The target was an aldolase from Acetobacteraceae, possibly a single domain of it, with the sequence: MPTTLQDREQAFEAKFAHDEEVRFLTRARRDKLFAHWAATELRLSEADTNALVKAVIAIPDGPGHEQALLRHVGDRLRGRSAGSEASLAAALGRCMEQAKLLEATADRSGTA

The starting binder was a nanobody (VHH), numbered here sequentially rather than by an antibody scheme: EVQLVESGGGLVQAGGSLRLSCVASGIIIETNMMAWYRQPPGNERDWVATIFSERLFYADSVKGRFTVSRDNAKNTLYLQMNSLEPEDTATYYCWDDWDQIWGQGTLVTVSS

A model of the two together, with the target as the first chain:
């Protein structure tokens, strides 16, 4: 009977799609944390912080997203030590680690 | 301070519809990861739906029946619930993922 094989394929595809949704949301958390890090480095007001967060969230999904993110924030931090390529990469890495901890402690099935 | 205030719950017949609202203050929901959860009587809180940017995510049990949306001008999150079933009976909570804040909840009772 083909139903059992078909069911296993659908379950695998559903799990894969779910895992990609979780990864997308975790990257979104990372990006928001990164915008807040940059806002702190720049000593932005609350209004300017919100504008930076909005701009970061508007960066298109897909290939090149991370490069565009780093370029956008790097342009704002030009001339500061925090704006070096090494500092940006390190900050983004810390934000990713933080985002993964939020994912793990949220105890969410399916996404948050 | 961040506050989430849910409303729109009530008693409805099976097959009916309700629209829940969550008015947010102290945050800008447009740039946030917002969700609906529900807690059936005597049970744990279950994820229902998430909205972030232009992306919508739903629990399998509500797909095709529930729609999450937001009105950025009113800073309000909505949950349109159609084709309600008795198992949808629960207290529904709005969730702000970034600040880890719950609303007070609004009770939905679906009678047969």
């Amino acid at each position: 009977m083909p139903t059992t094989l078909q069911d296993r394929e659908q379950a695998f595809e559903a799990k894969f799609a779910h895992d990609e949704e979780v990864r997308f949301l975790t990257r979104a958390r990372r990006d928001k944390l990164f915008a807040h890090w940059a806002a702190t480095e720049l000593r932005l007001s609350e209004a300017d912080t919100n504008a930076l967060v909005k701009a970061v969230i508007a960066i298109p999904d897909g290939p090149g997203h991370e490069q565009a993110l780093l370029r956008h924030v790097g342009d704002r931090l030009r001339g500061r030590s925090a704006g070096s390529e090494a500092s940006l990469a390190a900050a983004l890495g810390r934000c990713m680690e933080q985002a993964k901890l939020l994912e793990a402690t949220a105890d969410r099935s399916g996404t948050a | 301070e961040v506050q989430l205030v849910e409303s729109g719950g009530g008693l409805v017949q099976a097959g009916g519809s309700l629209r829940l609202s969550c008015v947010a203050s102290g945050i800008i929901i447009e740039t946030n990861m917002m969700a609906w959860y529900r807690q059936p009587p005597g049970n744990e809180r279950d994820w229902v739906a998430t909205i972030f940017s232009e992306r919508l995510f739903y629990a399998d049990s509500v797909k095709g029946r529930f729609t999450v949306s937001r009105d950025n001008a009113k800073n309000t999150l909505y949950l349109q619930m159609n084709s309600l079933e008795p198992e949808d009976t629960a207290t529904y909570y709005c969730w702000d993922d970034w600040d880890q804040i719950w609303g007070q909840g609004t009770l939905v009772t679906v009678s047969s």

The site lay on the target's helices, where nonpolar residues such as Phe24, Leu25, Ala28 and Ile57 were flanked by the charged Glu21, Arg29, Lys32 and Lys54. The nanobody met this surface with all three CDR loops. Every structure and binding effect described here was computed, and none was measured. Each round made one change to the running best, which at first was the starting design.

With F57Y, the binder was expected to bind less tightly. Phe57, in the binder's CDR2, had rested against the target's Glu21, Phe24 and Leu25. Tyrosine adds only a hydroxyl, which may have been awkward to accommodate there, but the variant could not be placed reliably enough to show this.

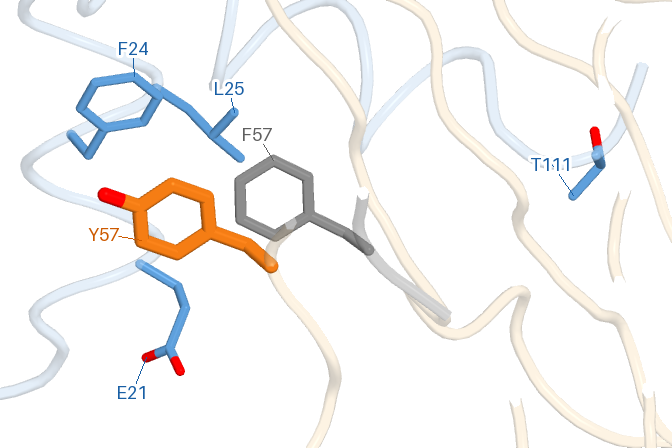
F57Y near the target's Glu21, Phe24, Leu25 and Thr111, with the old side chain gray, the new one orange and target residues blue, as in all close-ups. In every panel, a dashed line is a polar contact in that particular model; the description keeps to bonds found in a majority of the models.

In the second round, R55E was computed to be strongly negative for binding. The binder's Arg55, also in CDR2, had lain against the target's Phe24 and formed a salt bridge with its Asp61. The variant had no dependable binding geometry, but reversing the charge would plausibly have turned that attraction into repulsion.

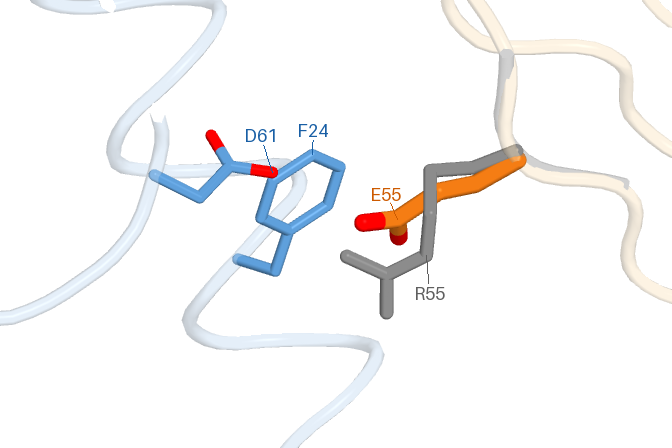
R55E, laid onto the earlier design's pose, with the target's Phe24 and Asp61.

The change M33Y sharply lowered predicted affinity. Met33, in the binder's CDR1, had fitted against the target's Leu25 and Arg29. Methionine is slender and flexible, so a rigid ring may have been too bulky for that space, although the modelled complex was too uncertain to confirm a clash.

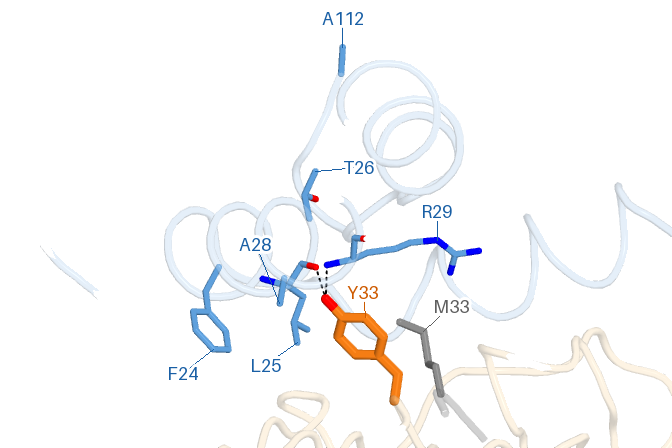
M33Y with the target's Phe24, Leu25, Thr26, Ala28, Arg29 and Ala112.

The T31A variant, set against the running best, was a weaker binder in the prediction. The binder's Thr31, in CDR1, had touched the target's Lys54 and Ile57 and made a backbone hydrogen bond to its Lys32. No trustworthy arrangement emerged for the variant. Since alanine retains the backbone, the loss of side-chain surface seemed the likelier cause.

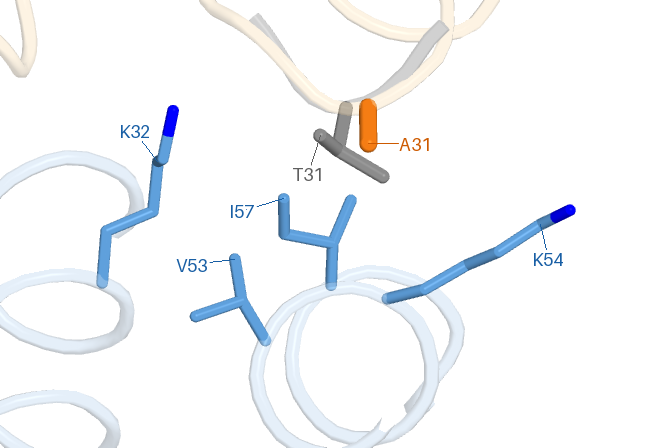
T31A with the target's Lys32, Val53, Lys54 and Ile57.

With T50W, the nanobody was expected to bind about as tightly as before. Its Thr50, in CDR2, had contacted the target's terminal Ala112, whereas tryptophan reached the target's Leu25 and Ala106 as the binder settled into a different position. The larger side chain apparently exchanged contacts without net benefit, and it was not kept.

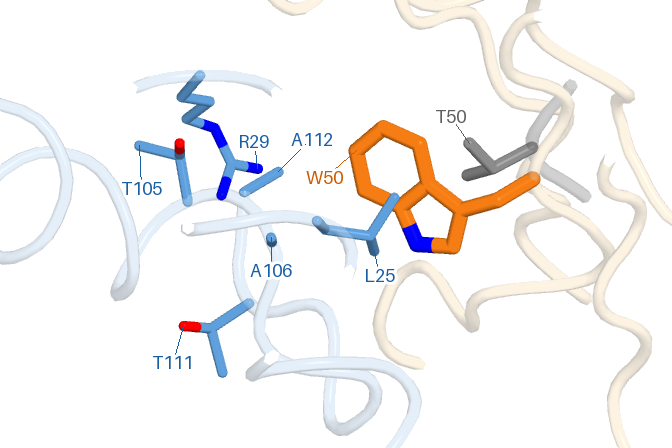
T50W with the target's Leu25, Arg29, Thr105, Ala106, Thr111 and Ala112.

The computed outcome of F57H was essentially flat. Histidine gave up the phenylalanine's contacts with the target's Phe24 and Leu25, but stayed against Glu21 and hydrogen-bonded to it. As the binder moved, its Phe52 reached the target's Leu25, its Arg55 paired with Glu21, and its Trp98 met Ala28. Meanwhile the binder's Met33 lost the target's Arg29, and Trp98 lost Leu33 and His36. These gains and losses seemed to cancel, and the starting design remained the running best.

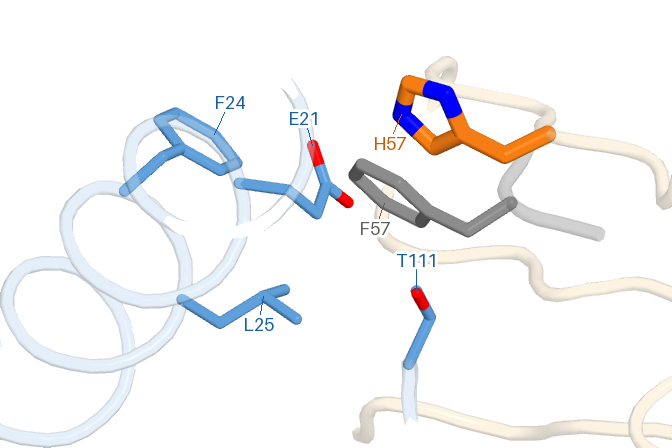
F57H with the target's Glu21, Phe24, Leu25 and Thr111.

In the seventh round, I28D raised predicted affinity. The binder's Ile28, in CDR1, had only grazed the target's Asn50, while aspartate formed a salt bridge with the target's Lys54. The gain probably came from replacing an underused hydrophobic group with a charge complementary to the edge of the site. This variant became the running best.

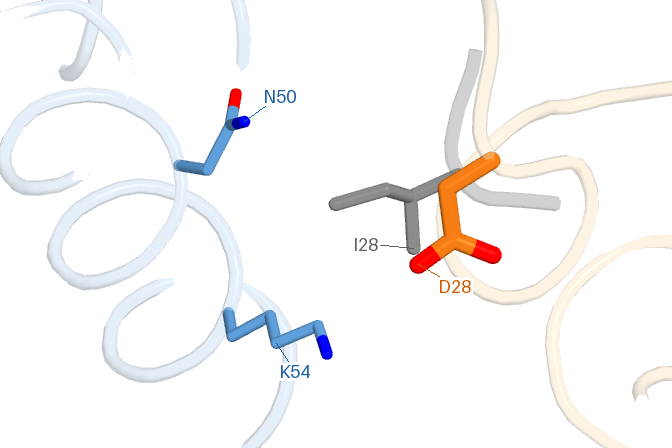
I28D with the target's Asn50 and Lys54.

The Q100K variant was modelled as a weaker binder than this new running best. Gln100, in the binder's CDR3, had made only glancing contact with the target's Leu102 and Thr105. Lysine brought a positive charge close to the target's Arg29, and the likely repulsion was not offset by a new contact between the binder's framework Tyr37 and the target's Gly110.

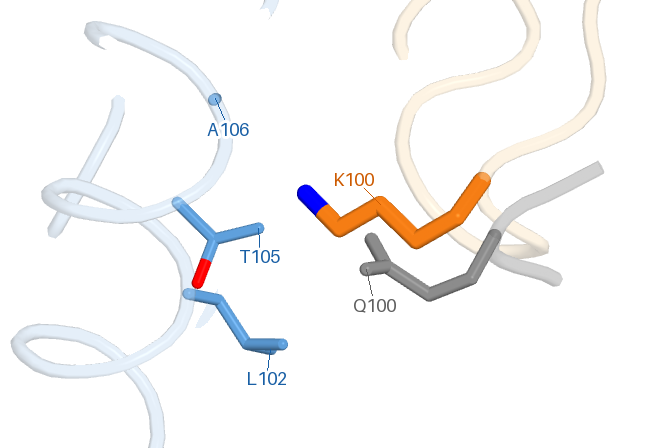
Q100K with the target's Leu102, Thr105 and Ala106.

With F57L, binding was expected to be less tight. Leucine kept contact with the target's Glu21 but not with Phe24 or Leu25, and the hydrogen bond between the binder's Asn32 and the target's Lys32 also disappeared. Hydrophobicity alone therefore seemed insufficient. Leucine lacked both the broad face of phenylalanine and the compensating hydrogen bond of histidine.

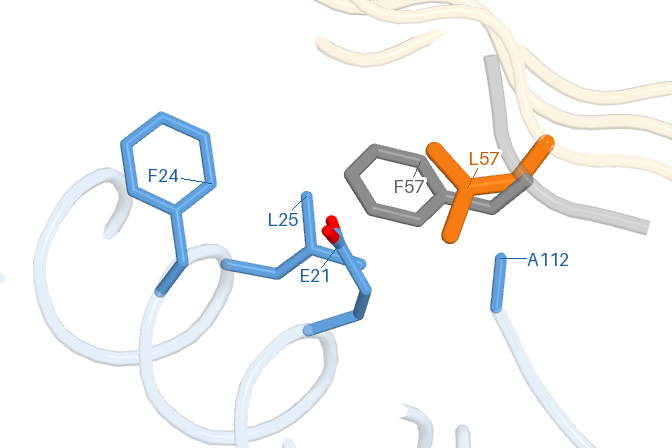
F57L with the target's Glu21, Phe24, Leu25 and Ala112.

Computed against the running best, F57E was strongly unfavorable for binding. It removed the ring that had covered the target's Phe24 and Leu25 and presumably put a negative charge beside its Glu21. Either effect could have been costly, and without a credible model of the complex they could not be separated.

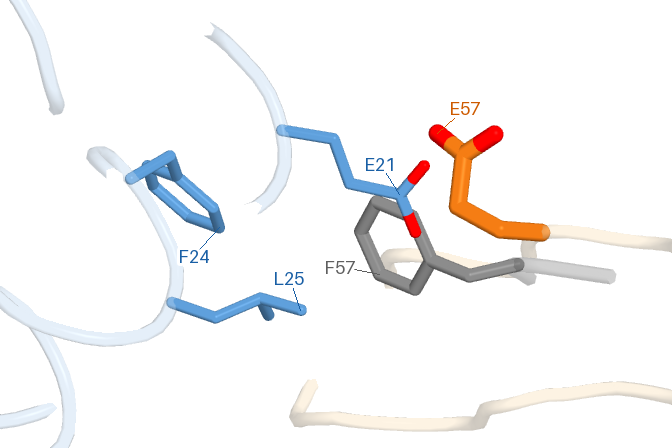
F57E with the target's Glu21, Phe24 and Leu25.

The change T50H reduced predicted affinity. In the running best, the binder's Thr50 only brushed the target's Leu25. Histidine made fuller contact with it, but the hydrogen bond from the binder's Asn32 to the target's Lys32 was lost. As with tryptophan, reaching Leu25 from this position brought no advantage, perhaps because a larger residue disturbed the fit elsewhere.

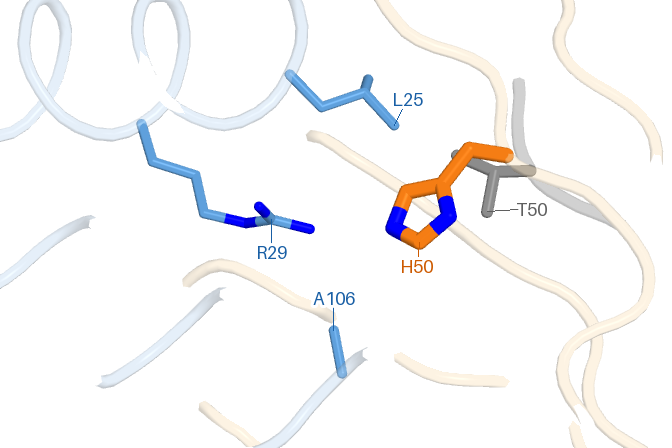
T50H with the target's Leu25, Arg29 and Ala106.

The R55L variant was predicted to be a much weaker binder of the target. Leucine could in principle have lain against the target's Phe24, as arginine did, but offered nothing to its Asp61. The variant's placement was unresolved. Together with R55E, however, the result suggested that this position needed a polar partner for the aspartate, and that merely avoiding a negative charge was not enough.

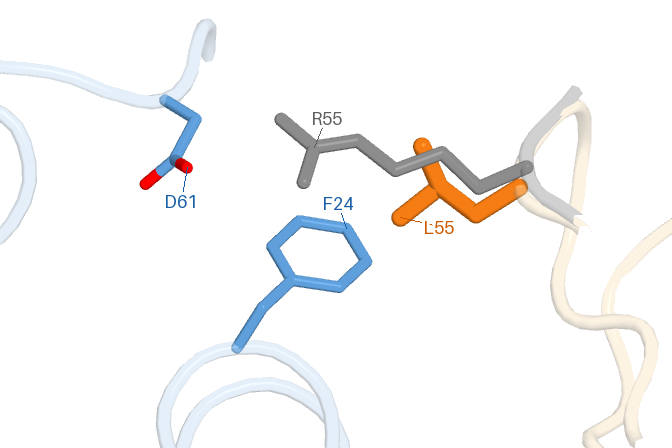
R55L, laid onto the earlier design's pose, with the target's Phe24 and Asp61.

With Q100L, the binder was expected to hold the target less tightly. Leucine turned the glutamine's marginal contact with the target's Leu102 into closer hydrophobic packing, which would ordinarily be helpful. The contacts did not explain the decline, and the binder kept Gln100.

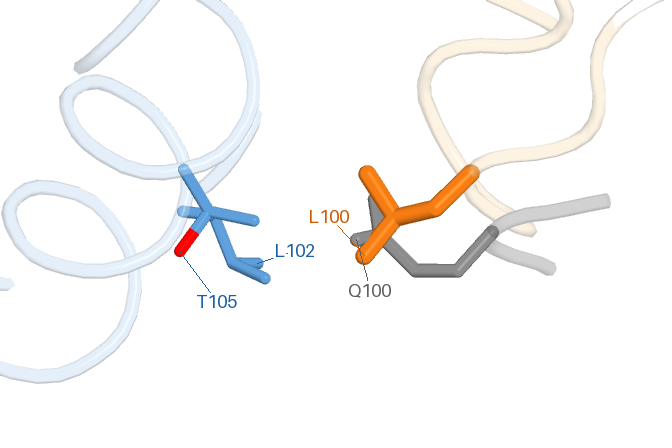
Q100L with the target's Leu102 and Thr105.

For W98F, the computed outcome was positive for binding. The binder's Trp98, in CDR3, had lain against the target's Lys32, Leu33 and His36, with a hydrogen bond to the histidine. Phenylalanine instead sat against the target's Ala28, Lys32 and Ile57, and the binder repositioned so that its Phe52 also reached the target's Leu25. The hydrogen bonds to the target's Lys32 from the binder's Asn32 and the backbone of its Thr31 were lost. The smaller ring seemingly allowed a better fit to the nonpolar center of the site, which outweighed those polar contacts. The change joined I28D in the running best.

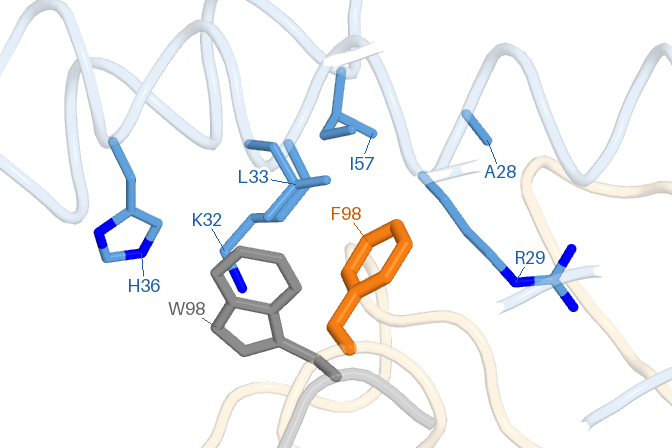
W98F with the target's Ala28, Arg29, Lys32, Leu33, His36 and Ile57.

In the fifteenth round, T31W increased predicted affinity. The binder's Thr31 by then contacted only the target's Lys54, whereas tryptophan extended across Lys54, Ile57 and Ala58. A broad indole ring can cover both the aliphatic stem of a lysine and the nonpolar side chains beside it. Given the earlier loss with alanine, this position appeared to reward side-chain surface. The change was carried forward with I28D and W98F.

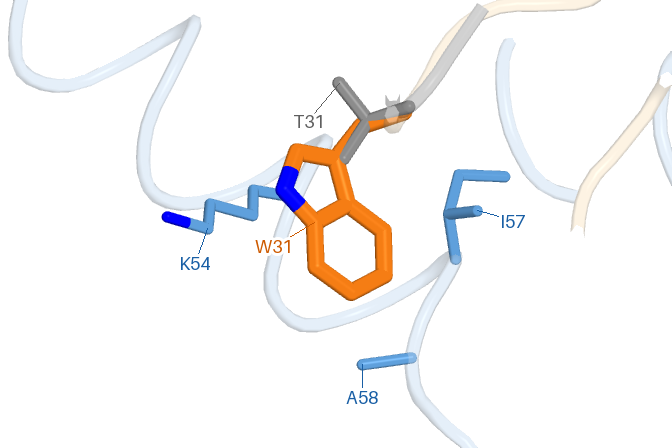
T31W with the target's Lys54, Ile57 and Ala58.

Set against that running best, the F57I variant was a weaker binder in the model. Isoleucine preserved contact with the target's Glu21 and Leu25 but lost Phe24, and a new salt bridge between the binder's Arg55 and the target's Glu21 did not make up the difference. As with leucine, a branched aliphatic group seemed a poor substitute for the flat ring.

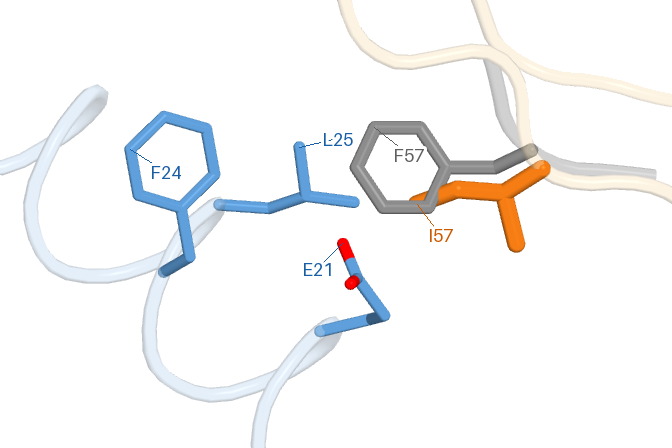
F57I with the target's Glu21, Phe24 and Leu25.

With R55H, the nanobody was expected to bind about as tightly as the running best. At this stage the binder's Arg55 still lay against the target's Phe24 but no longer formed the salt bridge with Asp61. Histidine kept the Phe24 contact and hydrogen-bonded to Asp61, while the binder's Tyr37 gained a hydrogen bond to the backbone of the target's Ala106. Unlike glutamate or leucine, histidine could apparently suit both the aromatic and the acidic neighbor, though it was tested in a different background. It offered no clear gain, and arginine was retained.

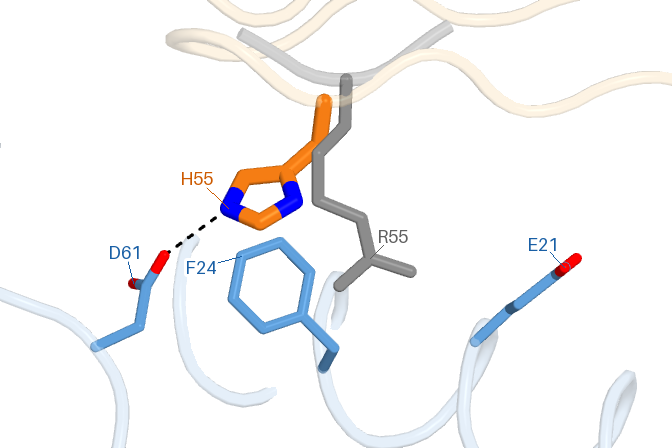
R55H with the target's Glu21, Phe24 and Asp61.

The best design overall thus carried I28D, T31W and W98F. It was predicted to bind far better than the starting nanobody, with moderate confidence in the modelled interface, and its sequence was: EVQLVESGGGLVQAGGSLRLSCVASGIDIEWNMMAWYRQPPGNERDWVATIFSERLFYADSVKGRFTVSRDNAKNTLYLQMNSLEPEDTATYYCWDDFDQIWGQGTLVTVSS

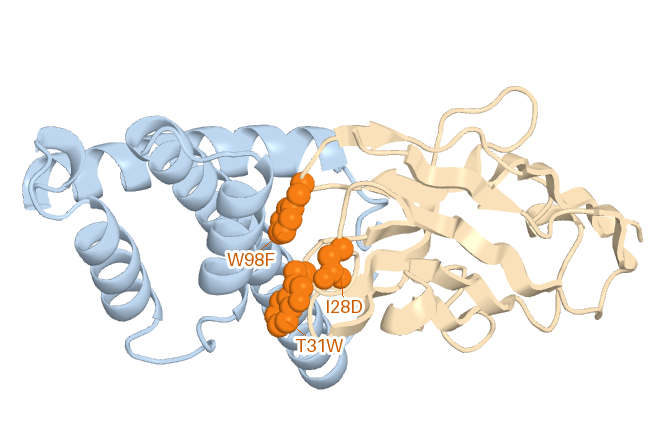
The whole final complex, with the target pale blue, the binder pale orange and the side chains that differ from the start shown as orange spheres.

Taken together, the predictions favored a binder that covered the target's nonpolar helical surface with well-fitted aromatic rings. These were a large ring at binder position 31, over the target's Lys54, Ile57 and Ala58, and phenylalanine rather than tryptophan at 98, against Ala28, Lys32 and Ile57, with a backbone hydrogen bond to Lys32. Phenylalanine was also favored at 57, against the target's Glu21, Phe24 and Leu25, where only histidine matched it. Binder position 33 preferred methionine to tyrosine beside the target's Leu25 and Arg29. The binder's Phe52, against the target's Phe24, Ala28 and Ile57, and its Asp97, paired with the target's Arg29, also carried the interface but were never varied.

Around this core, the predictions favored arginine or histidine at binder position 55, near the target's Phe24 and Asp61. They also favored aspartate at 28, although its salt bridge to the target's Lys54 was not among the main contacts of the final model. They argued against acidic or aliphatic residues at binder positions 55 and 57, tyrosine at 33 or 57, and alanine at 31. Larger residues at 50 brought no predicted benefit, and glutamine at 100 was preferred both to leucine and to lysine, which placed a like charge near the target's Arg29.